User: The target is a DUF2294 domain-containing protein from Actinomycetota, possibly one domain of it, and the binder is a nanobody.

Target sequence: MAIADGPLDGEALLSAITDAMIGLHERYYHRPPVTAKCQLMGDDLLACVLGSVYTDVEKTLIEIERAPIVQDNRNAFQRAMEGRFISAVETLSGRAVVLFISSHNIGPDLEVELFFFADPP

Starting nanobody: QVQLVESGGGLVQPGGSLRLSCAASGFTFSILFMNWYRQVPGQGLEWVTSIDKRGKKFYADSVKGRFTVSRDNPKSTVSLQMNSLKPEDTGVYYCMAIDIGVDVELHWGQGTQVTVSS

Computed backbone of the complex, before any changes:
């Protein structure tokens, strides 16, 4: 099979990446985000914004003013899982990711995943 | 042991119609992102259409308005209705599934021939 840059492009690619982000969150955090949007900005930055990502346990910890525990846990988990996020994006787009930045917020409940692509070959 | 099997290809005259089917086994079908590609003689592999797990459909400009993709999750099948067929639609049509297992995995069928010719 010959594929140009990867199996998908355009709106189909963004939809597939959105599904992958939701699925990976569900698989590894046992809860999918309620909202997810992905957009390619310029030619080389893929941005994914995920909403309502915290589990019920995490929400409880935030409510009892233990938010730093949630932040530390999410940071550690994202570092442990970043290879899977990167691999999903690379597989679907056919483009190499040279930098991944993940950030999350307590209120409002949002997570941002940024994927910076290498220059086209 | 996962498998995708396409069927429904054949010879048809220009302006005619065909319906392709892709039967999936060994997957949790309802979560798959499903795709149709075609290999046109003398050209590389061309993306034709996709349908996501929620049923949202995506089409290449060259087939928009003529082709319709659909899925039947209880039967683990995806279908491609091809209308107003043209000679340039001739090719081998492949079903492809994207599965978010341990890693993102791409699974391909073996293809079904569509020939549009007088």
């Amino acid at each position: 099979m010959a594929i140009a840059d990867g199996p998908l492009d355009g709106e189909a690619l963004l939809s597939a990446i959105t599904d992958a982000m939701i699925g990976l969150h569900e698989r590894y955090y046992h809860r999918p985000p309620v909202t997810a949007k992905c957009q390619l900005m310029g030619d080389d930055l893929l941005a994914c914004v995920l909403g309502s990502v915290y589990t019920d346990v995490e929400k409880t910890l935030i409510e009892i003013e233990r938010a730093p525990i949630v932040q530390d846990n999410r940071n550690a988990f994202q570092r442990a899982m970043e290879g899977r996020f990167i691999s999903a994006v690379e597989t679907l787009s056919g483009r190499a990711v040279v930098l991944f930045i993940s950030s999350h917020n307590i209120g409002p409940d949002l997570e941002v995943e940024l994927f910076f692509f290498a220059d086209p070959p | 042991q996962v498998q995708l099997v396409e069927s429904g290809g054949g010879l048809v005259q220009p302006g005619g119609s065909l319906r392709l089917s892709c039967a999936a086994s060994g997957f949790t079908f309802s979560i798959l992102f499903m795709n149709w590609y075609r290999q046109v003689p003398g050209q590389g592999l061309e993306w034709v259409t996709s349908i996501d797990k929620r049923g949202k459909k995506f089409y290449a400009d060259s087939v928009k308005g003529r082709f319709t993709v659909s899925r039947d999750n209880p039967k683990s099948t995806v279908s491609l209705q091809m209308n107003s067929l043209k000679p340039e639609d001739t090719g081998v049509y492949y079903c492809m599934a994207i599965d978010i297992g341990v890693d993102v995995e791409l699974h391909w069928g073996q293809g079904t021939q569509v020939t549009v010719s007088s």

Where is the site?

Model: It is a mostly helical surface, spanning target Glu11 to Arg27 and Arg84 to Leu92, with Pro7 and Leu8 in a loop. Numbering is sequential along each chain, not by an antibody scheme. All structures and binding effects here come from computation, not measurement. Each variant is compared with the incumbent, the best design so far.

User: Substitutions are always in the nanobody, and contact partners in the target. What does Phe58Met do? This CDR2 ring lies against Glu11, Ala12 and Ser15.

Model: Computed binding goes down. Methionine keeps those partners and binder Lys56 gains a salt bridge to Glu11, but binder Phe33 loses Leu8. A rigid ring may suit this shallow surface better than a flexible chain.

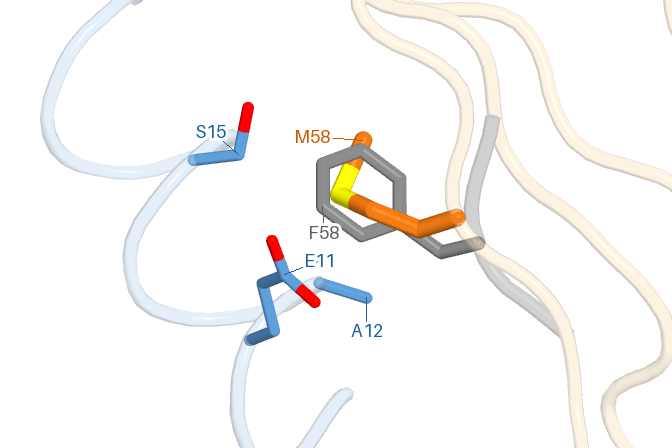
Phe58Met beside target Glu11, Ala12 and Ser15, with the old side chain gray, the new one orange and target residues blue. Each close-up shows one of several predicted models, with close polar atoms joined by dashes; the discussion ignores those that don't recur across predictions.

User: And Phe33Ile, in CDR1? The phenylalanine covers Leu8, Ala12, Ser15 and Ala16.

Model: It scores level with the incumbent, which stays. Isoleucine retains only Ala16, so the contacts don't explain the tie.

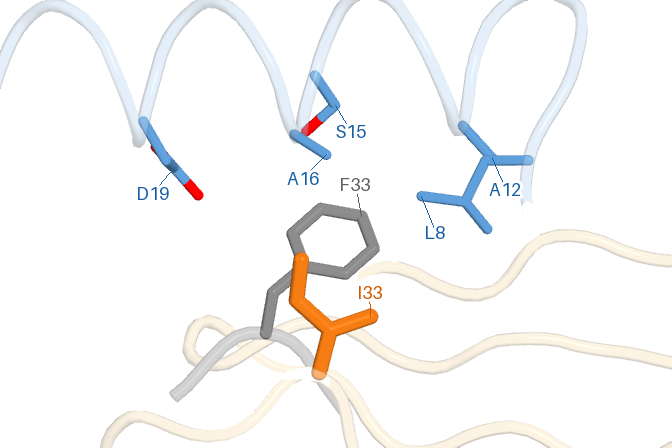
Phe33Ile with target Leu8, Ala12, Ser15 and Ala16.

User: Met96 in CDR3 just grazes Pro7. What about Met96Tyr?

Model: Predicted affinity falls sharply, and the complex cannot be modelled reliably. There may be too little room for a stiff, bulky ring.

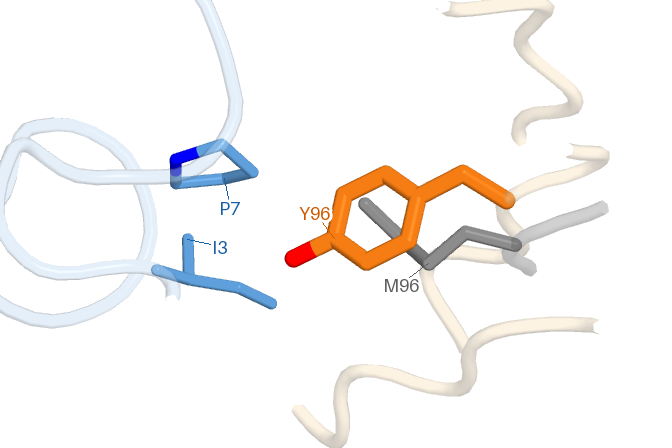
Met96Tyr near target Ile3 and Pro7.

User: How about Asp52Ser + Ile98Glu + Val104Ala? Asp52 hydrogen-bonds to Ser15, close to the like-charged Asp19. Ile98 touches Leu8 and Leu92, and Val104 meets Ala88, Thr91 and Leu92.

Model: This variant is predicted to bind far more weakly, with no dependable placement. Putting a charge between leucines and shrinking the valine could both spoil hydrophobic packing, though neither effect is isolated.

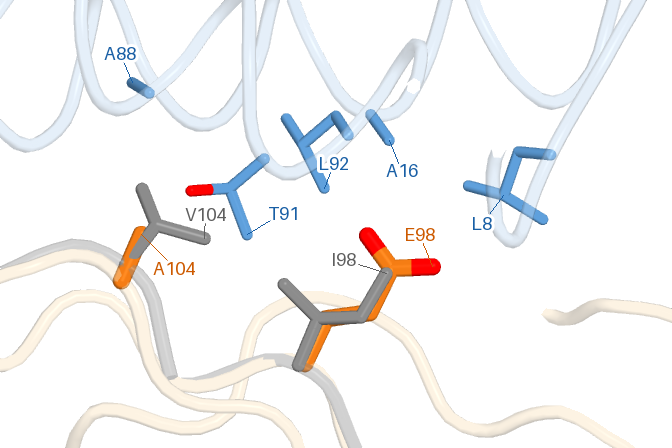
Val104Ala and Ile98Glu overlaid on the earlier design's pose, with target Leu8, Ala88, Thr91 and Leu92.

User: What of Ile31Gln + Lys53Leu? Ile31 in CDR1 has no lasting contact, and Lys53 in CDR2 only brushes Asp19.

Model: Computed binding goes up, making this the incumbent. Gln31 remains off the target, while Leu53 settles against Asp19. Closer packing may help, as may making an unused hydrophobic position polar.

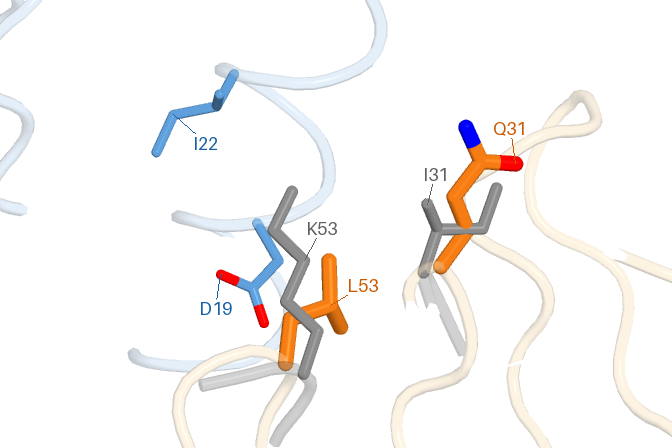
Lys53Leu and Ile31Gln, with target Asp19 and Ile22.

User: And Phe33Leu? The ring now touches Leu8, Ser15 and Ala16.

Model: It is predicted to impair binding severely, leaving the binding mode uncertain. Isoleucine was tolerated in the earlier background, so losing the ring is not a sufficient explanation.

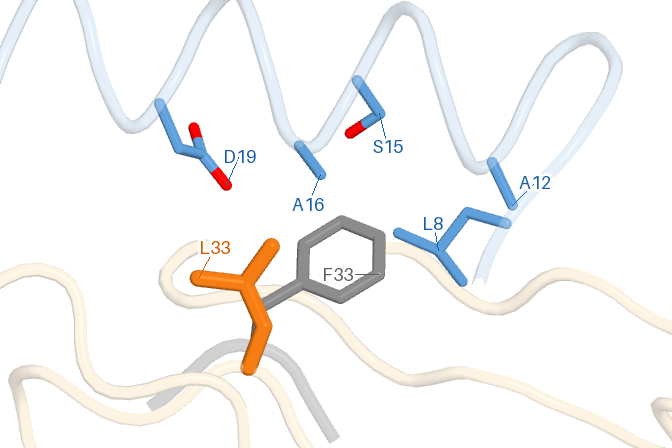
Phe33Leu with target Leu8, Ser15 and Ala16.

User: What happens with Leu53Lys + Leu106Pro? Leu53 rests against Asp19, and Leu106 in CDR3 against Pro7.

Model: The pair scores below the incumbent. Lys53 hardly reaches Asp19, while Pro106 keeps Pro7. Binder Ile100 gains Ala16, but binder Asp103 loses its salt bridge to Arg84. Looser packing at 53 or a proline-distorted loop could be responsible.

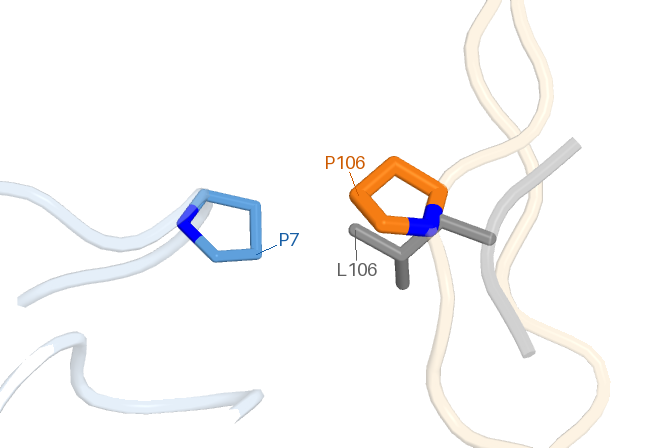
Leu106Pro beside target Pro7.

User: Take Leu53Tyr + Gly101Gln + Val102Gln. Leu53 contacts Asp19, and the two CDR3 residues skim Arg27.

Model: Predicted affinity drops steeply, and no trustworthy arrangement emerges. Tyrosine might crowd the helix, or the loop might need glycine's flexibility.

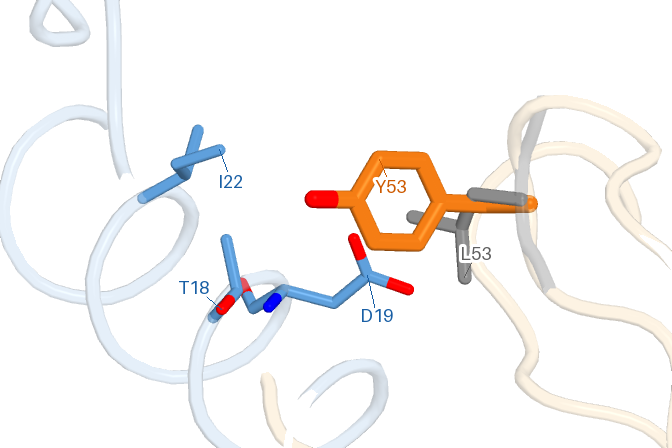
Leu53Tyr overlaid on the earlier design's pose, near target Thr18, Asp19 and Ile22.

User: Asp103 in CDR3 forms a salt bridge with Arg84. What does Asp103Asn do?

Model: Computed binding goes down. Asparagine is similar in size but neutral, and makes only glancing contact with Arg84, suggesting that the negative charge matters.

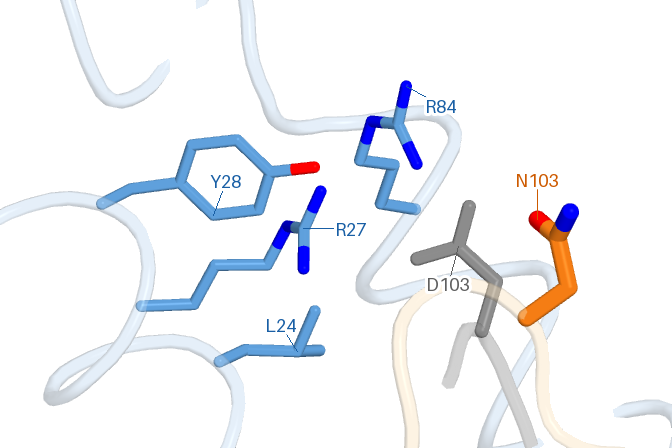
Asp103Asn near target Arg27, Tyr28 and Arg84.

User: And Phe58Ile + Ile100Trp + Val102Trp? Phe58 covers Glu11, Ala12 and Ser15, Ile100 in CDR3 touches Asp19 and Ala20, and Val102 grazes Arg27.

Model: The variant scores far below the incumbent. Trp100 adds Ala16 and Leu92, while Trp102 lies against Arg27, Tyr28 and Arg84, hydrogen-bonding to the last through backbone. Binder Lys56 pairs with Glu11. However, Ile58 loses Ser15 and binder Ile98 loses Leu8. The bulky rings may gain their contacts at the expense of the overall fit.

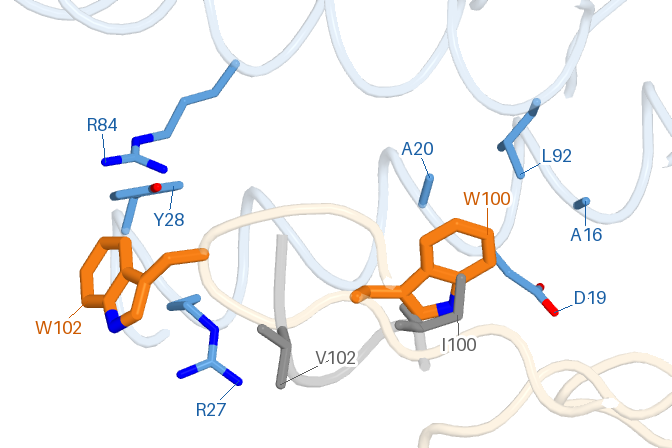
Ile100Trp and Val102Trp with target Ala16, Asp19, Ala20, Arg27, Tyr28, Arg84 and Leu92.

User: What about Asp103Trp + Val104His? Asp103 pairs with Arg84, and Val104 nestles among Ala88, Thr91 and Leu92.

Model: Much weaker binding is predicted, with no reliable docking geometry. Losing the charge and forcing a polar ring into a small hydrophobic spot are both plausible causes.

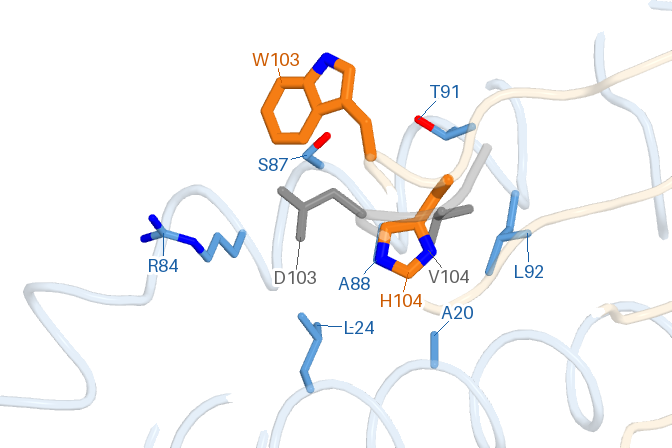
Asp103Trp and Val104His near target Arg84, Ala88, Thr91 and Leu92.

User: Consider Ser50Met + Asp52Ala + Val102Ala. Ser50 in CDR2 lightly touches Leu8 and Ala12, Asp52 hydrogen-bonds to Ser15, and Val102 skims Arg27.

Model: Computed binding goes down greatly, and the nanobody's placement is unresolved. Alanine at 52 cannot make that hydrogen bond, and methionine may overfill its space, but the effects cannot be separated.

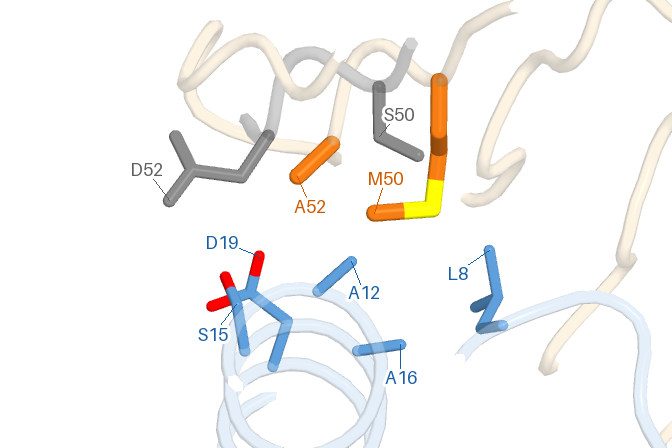
Ser50Met and Asp52Ala near target Leu8, Ala12 and Ser15.

User: And Phe33Thr + Leu53Tyr + Val104Ile? Phe33 meets Leu8, Ser15 and Ala16, Leu53 meets Asp19, and Val104 meets Ala88, Thr91 and Leu92.

Model: Together they are predicted to impair binding heavily, and no convincing complex results. Lost hydrophobic cover at 33, or crowding at 53 or 104, might explain it.

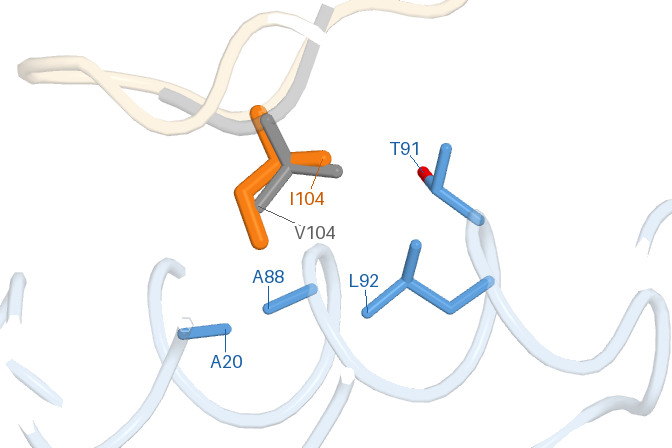
Val104Ile beside target Ala88, Thr91 and Leu92.

User: Leu106 rests against Pro7. What does Leu106Tyr do?

Model: Predicted affinity rises, and this becomes the incumbent. Tyrosine keeps Pro7, reaches Thr91 and hydrogen-bonds to its backbone. A long ring with a polar tip seems suited to spanning that gap, enough to outweigh the loss of binder Asp103's salt bridge to Arg84.

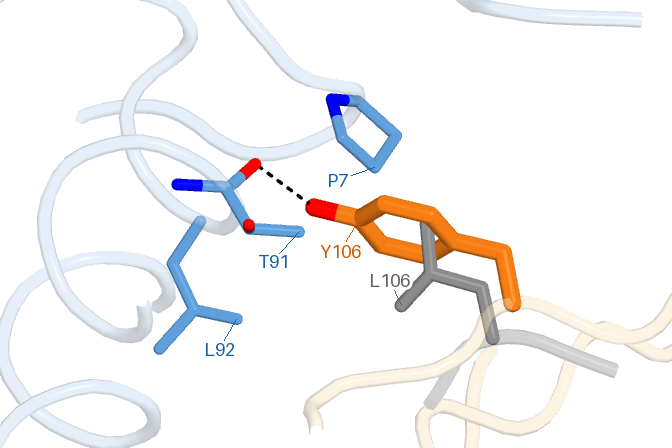
Leu106Tyr with target Pro7, Thr91 and Leu92.

User: How about Phe33Tyr + Phe58Tyr + Val102Ile? Phe33 covers Leu8, Ala12, Ser15 and Ala16, Phe58 covers Glu11, Ala12 and Ser15, and Val102 now leans on Arg27.

Model: This variant is predicted to bind more weakly. Tyr58 and Ile102 keep the same partners. Tyr33 hydrogen-bonds to Ser15 and the Ala12 backbone, while binder Asp52 loses its bond to Ser15. The new hydroxyl may simply displace an existing interaction.

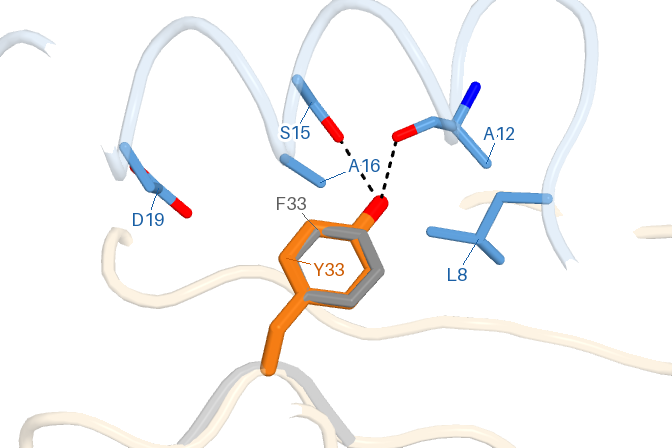
Phe33Tyr with target Leu8, Ala12, Ser15 and Ala16.

User: What of Asp52Asn + Val102Met + Tyr106Leu? Asp52 bonds to Ser15 near Asp19, Val102 contacts Arg27, and Tyr106 spans Pro7 and Thr91.

Model: Computed binding is essentially unchanged, so the incumbent stays. Asn52 keeps the bond without the charge repulsion, Met102 shifts to Arg84, and Leu106 holds only Pro7. Elsewhere on the binder, Trp47 meets Ala12, Ile100 makes a backbone hydrogen bond with Arg27, and Asp103 regains its salt bridge. These gains may offset losing the tyrosine.

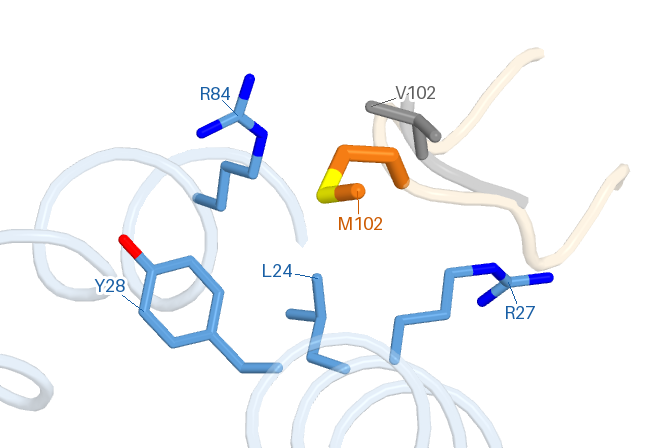
Val102Met near target Arg27, Tyr28 and Arg84.

User: And Arg54Ser + Ile100Leu + Val102Met? Arg54 in CDR2 forms a salt bridge with Asp19, Ile100 touches Ala20, and Val102 touches Arg27.

Model: The combination is predicted to improve binding and becomes the incumbent. Ser54 has no stable contact, but Leu100 meets Asp19, Ala20 and Leu92 and makes a backbone hydrogen bond with Arg27. Met102 lies along Arg27 and Arg84, and binder Asp103 pairs with Arg84 again. A better-seated CDR3 probably outweighs the lost Asp19 salt bridge, though no single substitution can be credited.

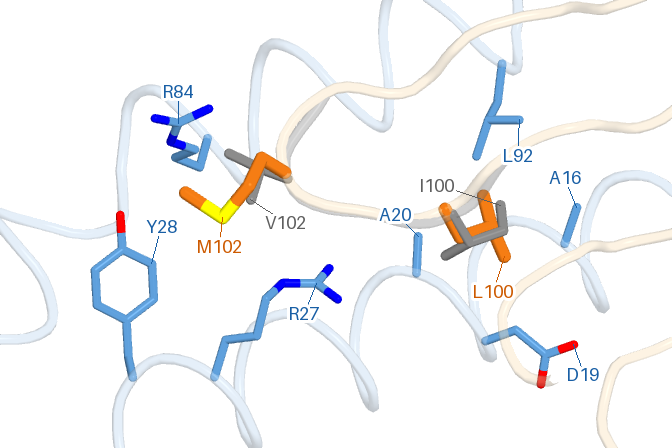
Ile100Leu and Val102Met with target Asp19, Ala20, Arg27, Arg84 and Leu92.

User: Which design is best overall?

Model: That one, carrying Ile31Gln + Lys53Leu + Arg54Ser + Ile100Leu + Val102Met + Leu106Tyr. It is predicted to bind far more tightly than the start, with a confidently modelled interface.

Final nanobody: QVQLVESGGGLVQPGGSLRLSCAASGFTFSQLFMNWYRQVPGQGLEWVTSIDLSGKKFYADSVKGRFTVSRDNPKSTVSLQMNSLKPEDTGVYYCMAIDLGMDVEYHWGQGTQVTVSS

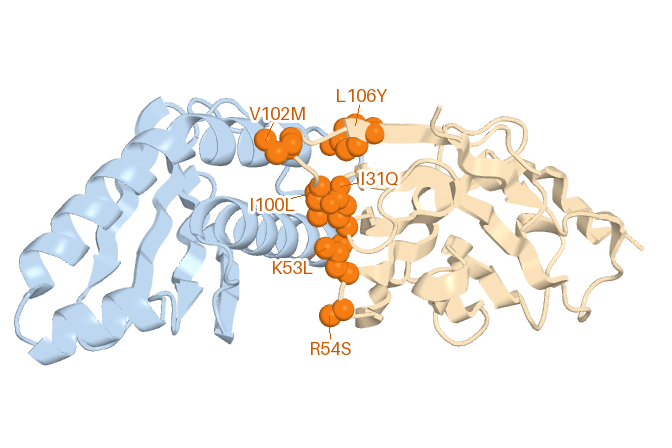
The final complex, with the target pale blue, the binder pale orange and side chains that differ from the start as orange spheres.

User: What does this target want from a binder?

Model: The predictions favor well-fitted hydrophobic side chains with a few polar anchors. Along target Glu11 to Asp19, they favor binder Phe33, Phe58 and Leu53, plus a hydrogen-bonding residue at 52 facing Ser15. Isoleucine at 33 holds level in the starting background.

In CDR3, binder Ile98, Leu100 and Val104 gather around target Leu92. Met102 lies along the hydrocarbon stems of the target arginines, and a negative charge at 103 complements Arg84. Tyrosine at 106 links target Pro7 to Thr91, while framework Tyr37 hydrogen-bonds to the Pro7 backbone.

The single substitutions to avoid are Phe33Leu, Phe58Met, Met96Tyr and Asp103Asn. Tyrosine at 53, charge at 98, tryptophans at 100 and 102, and replacements for Val104 also accompany lower predicted affinity, but only in combinations, so those warnings are less certain.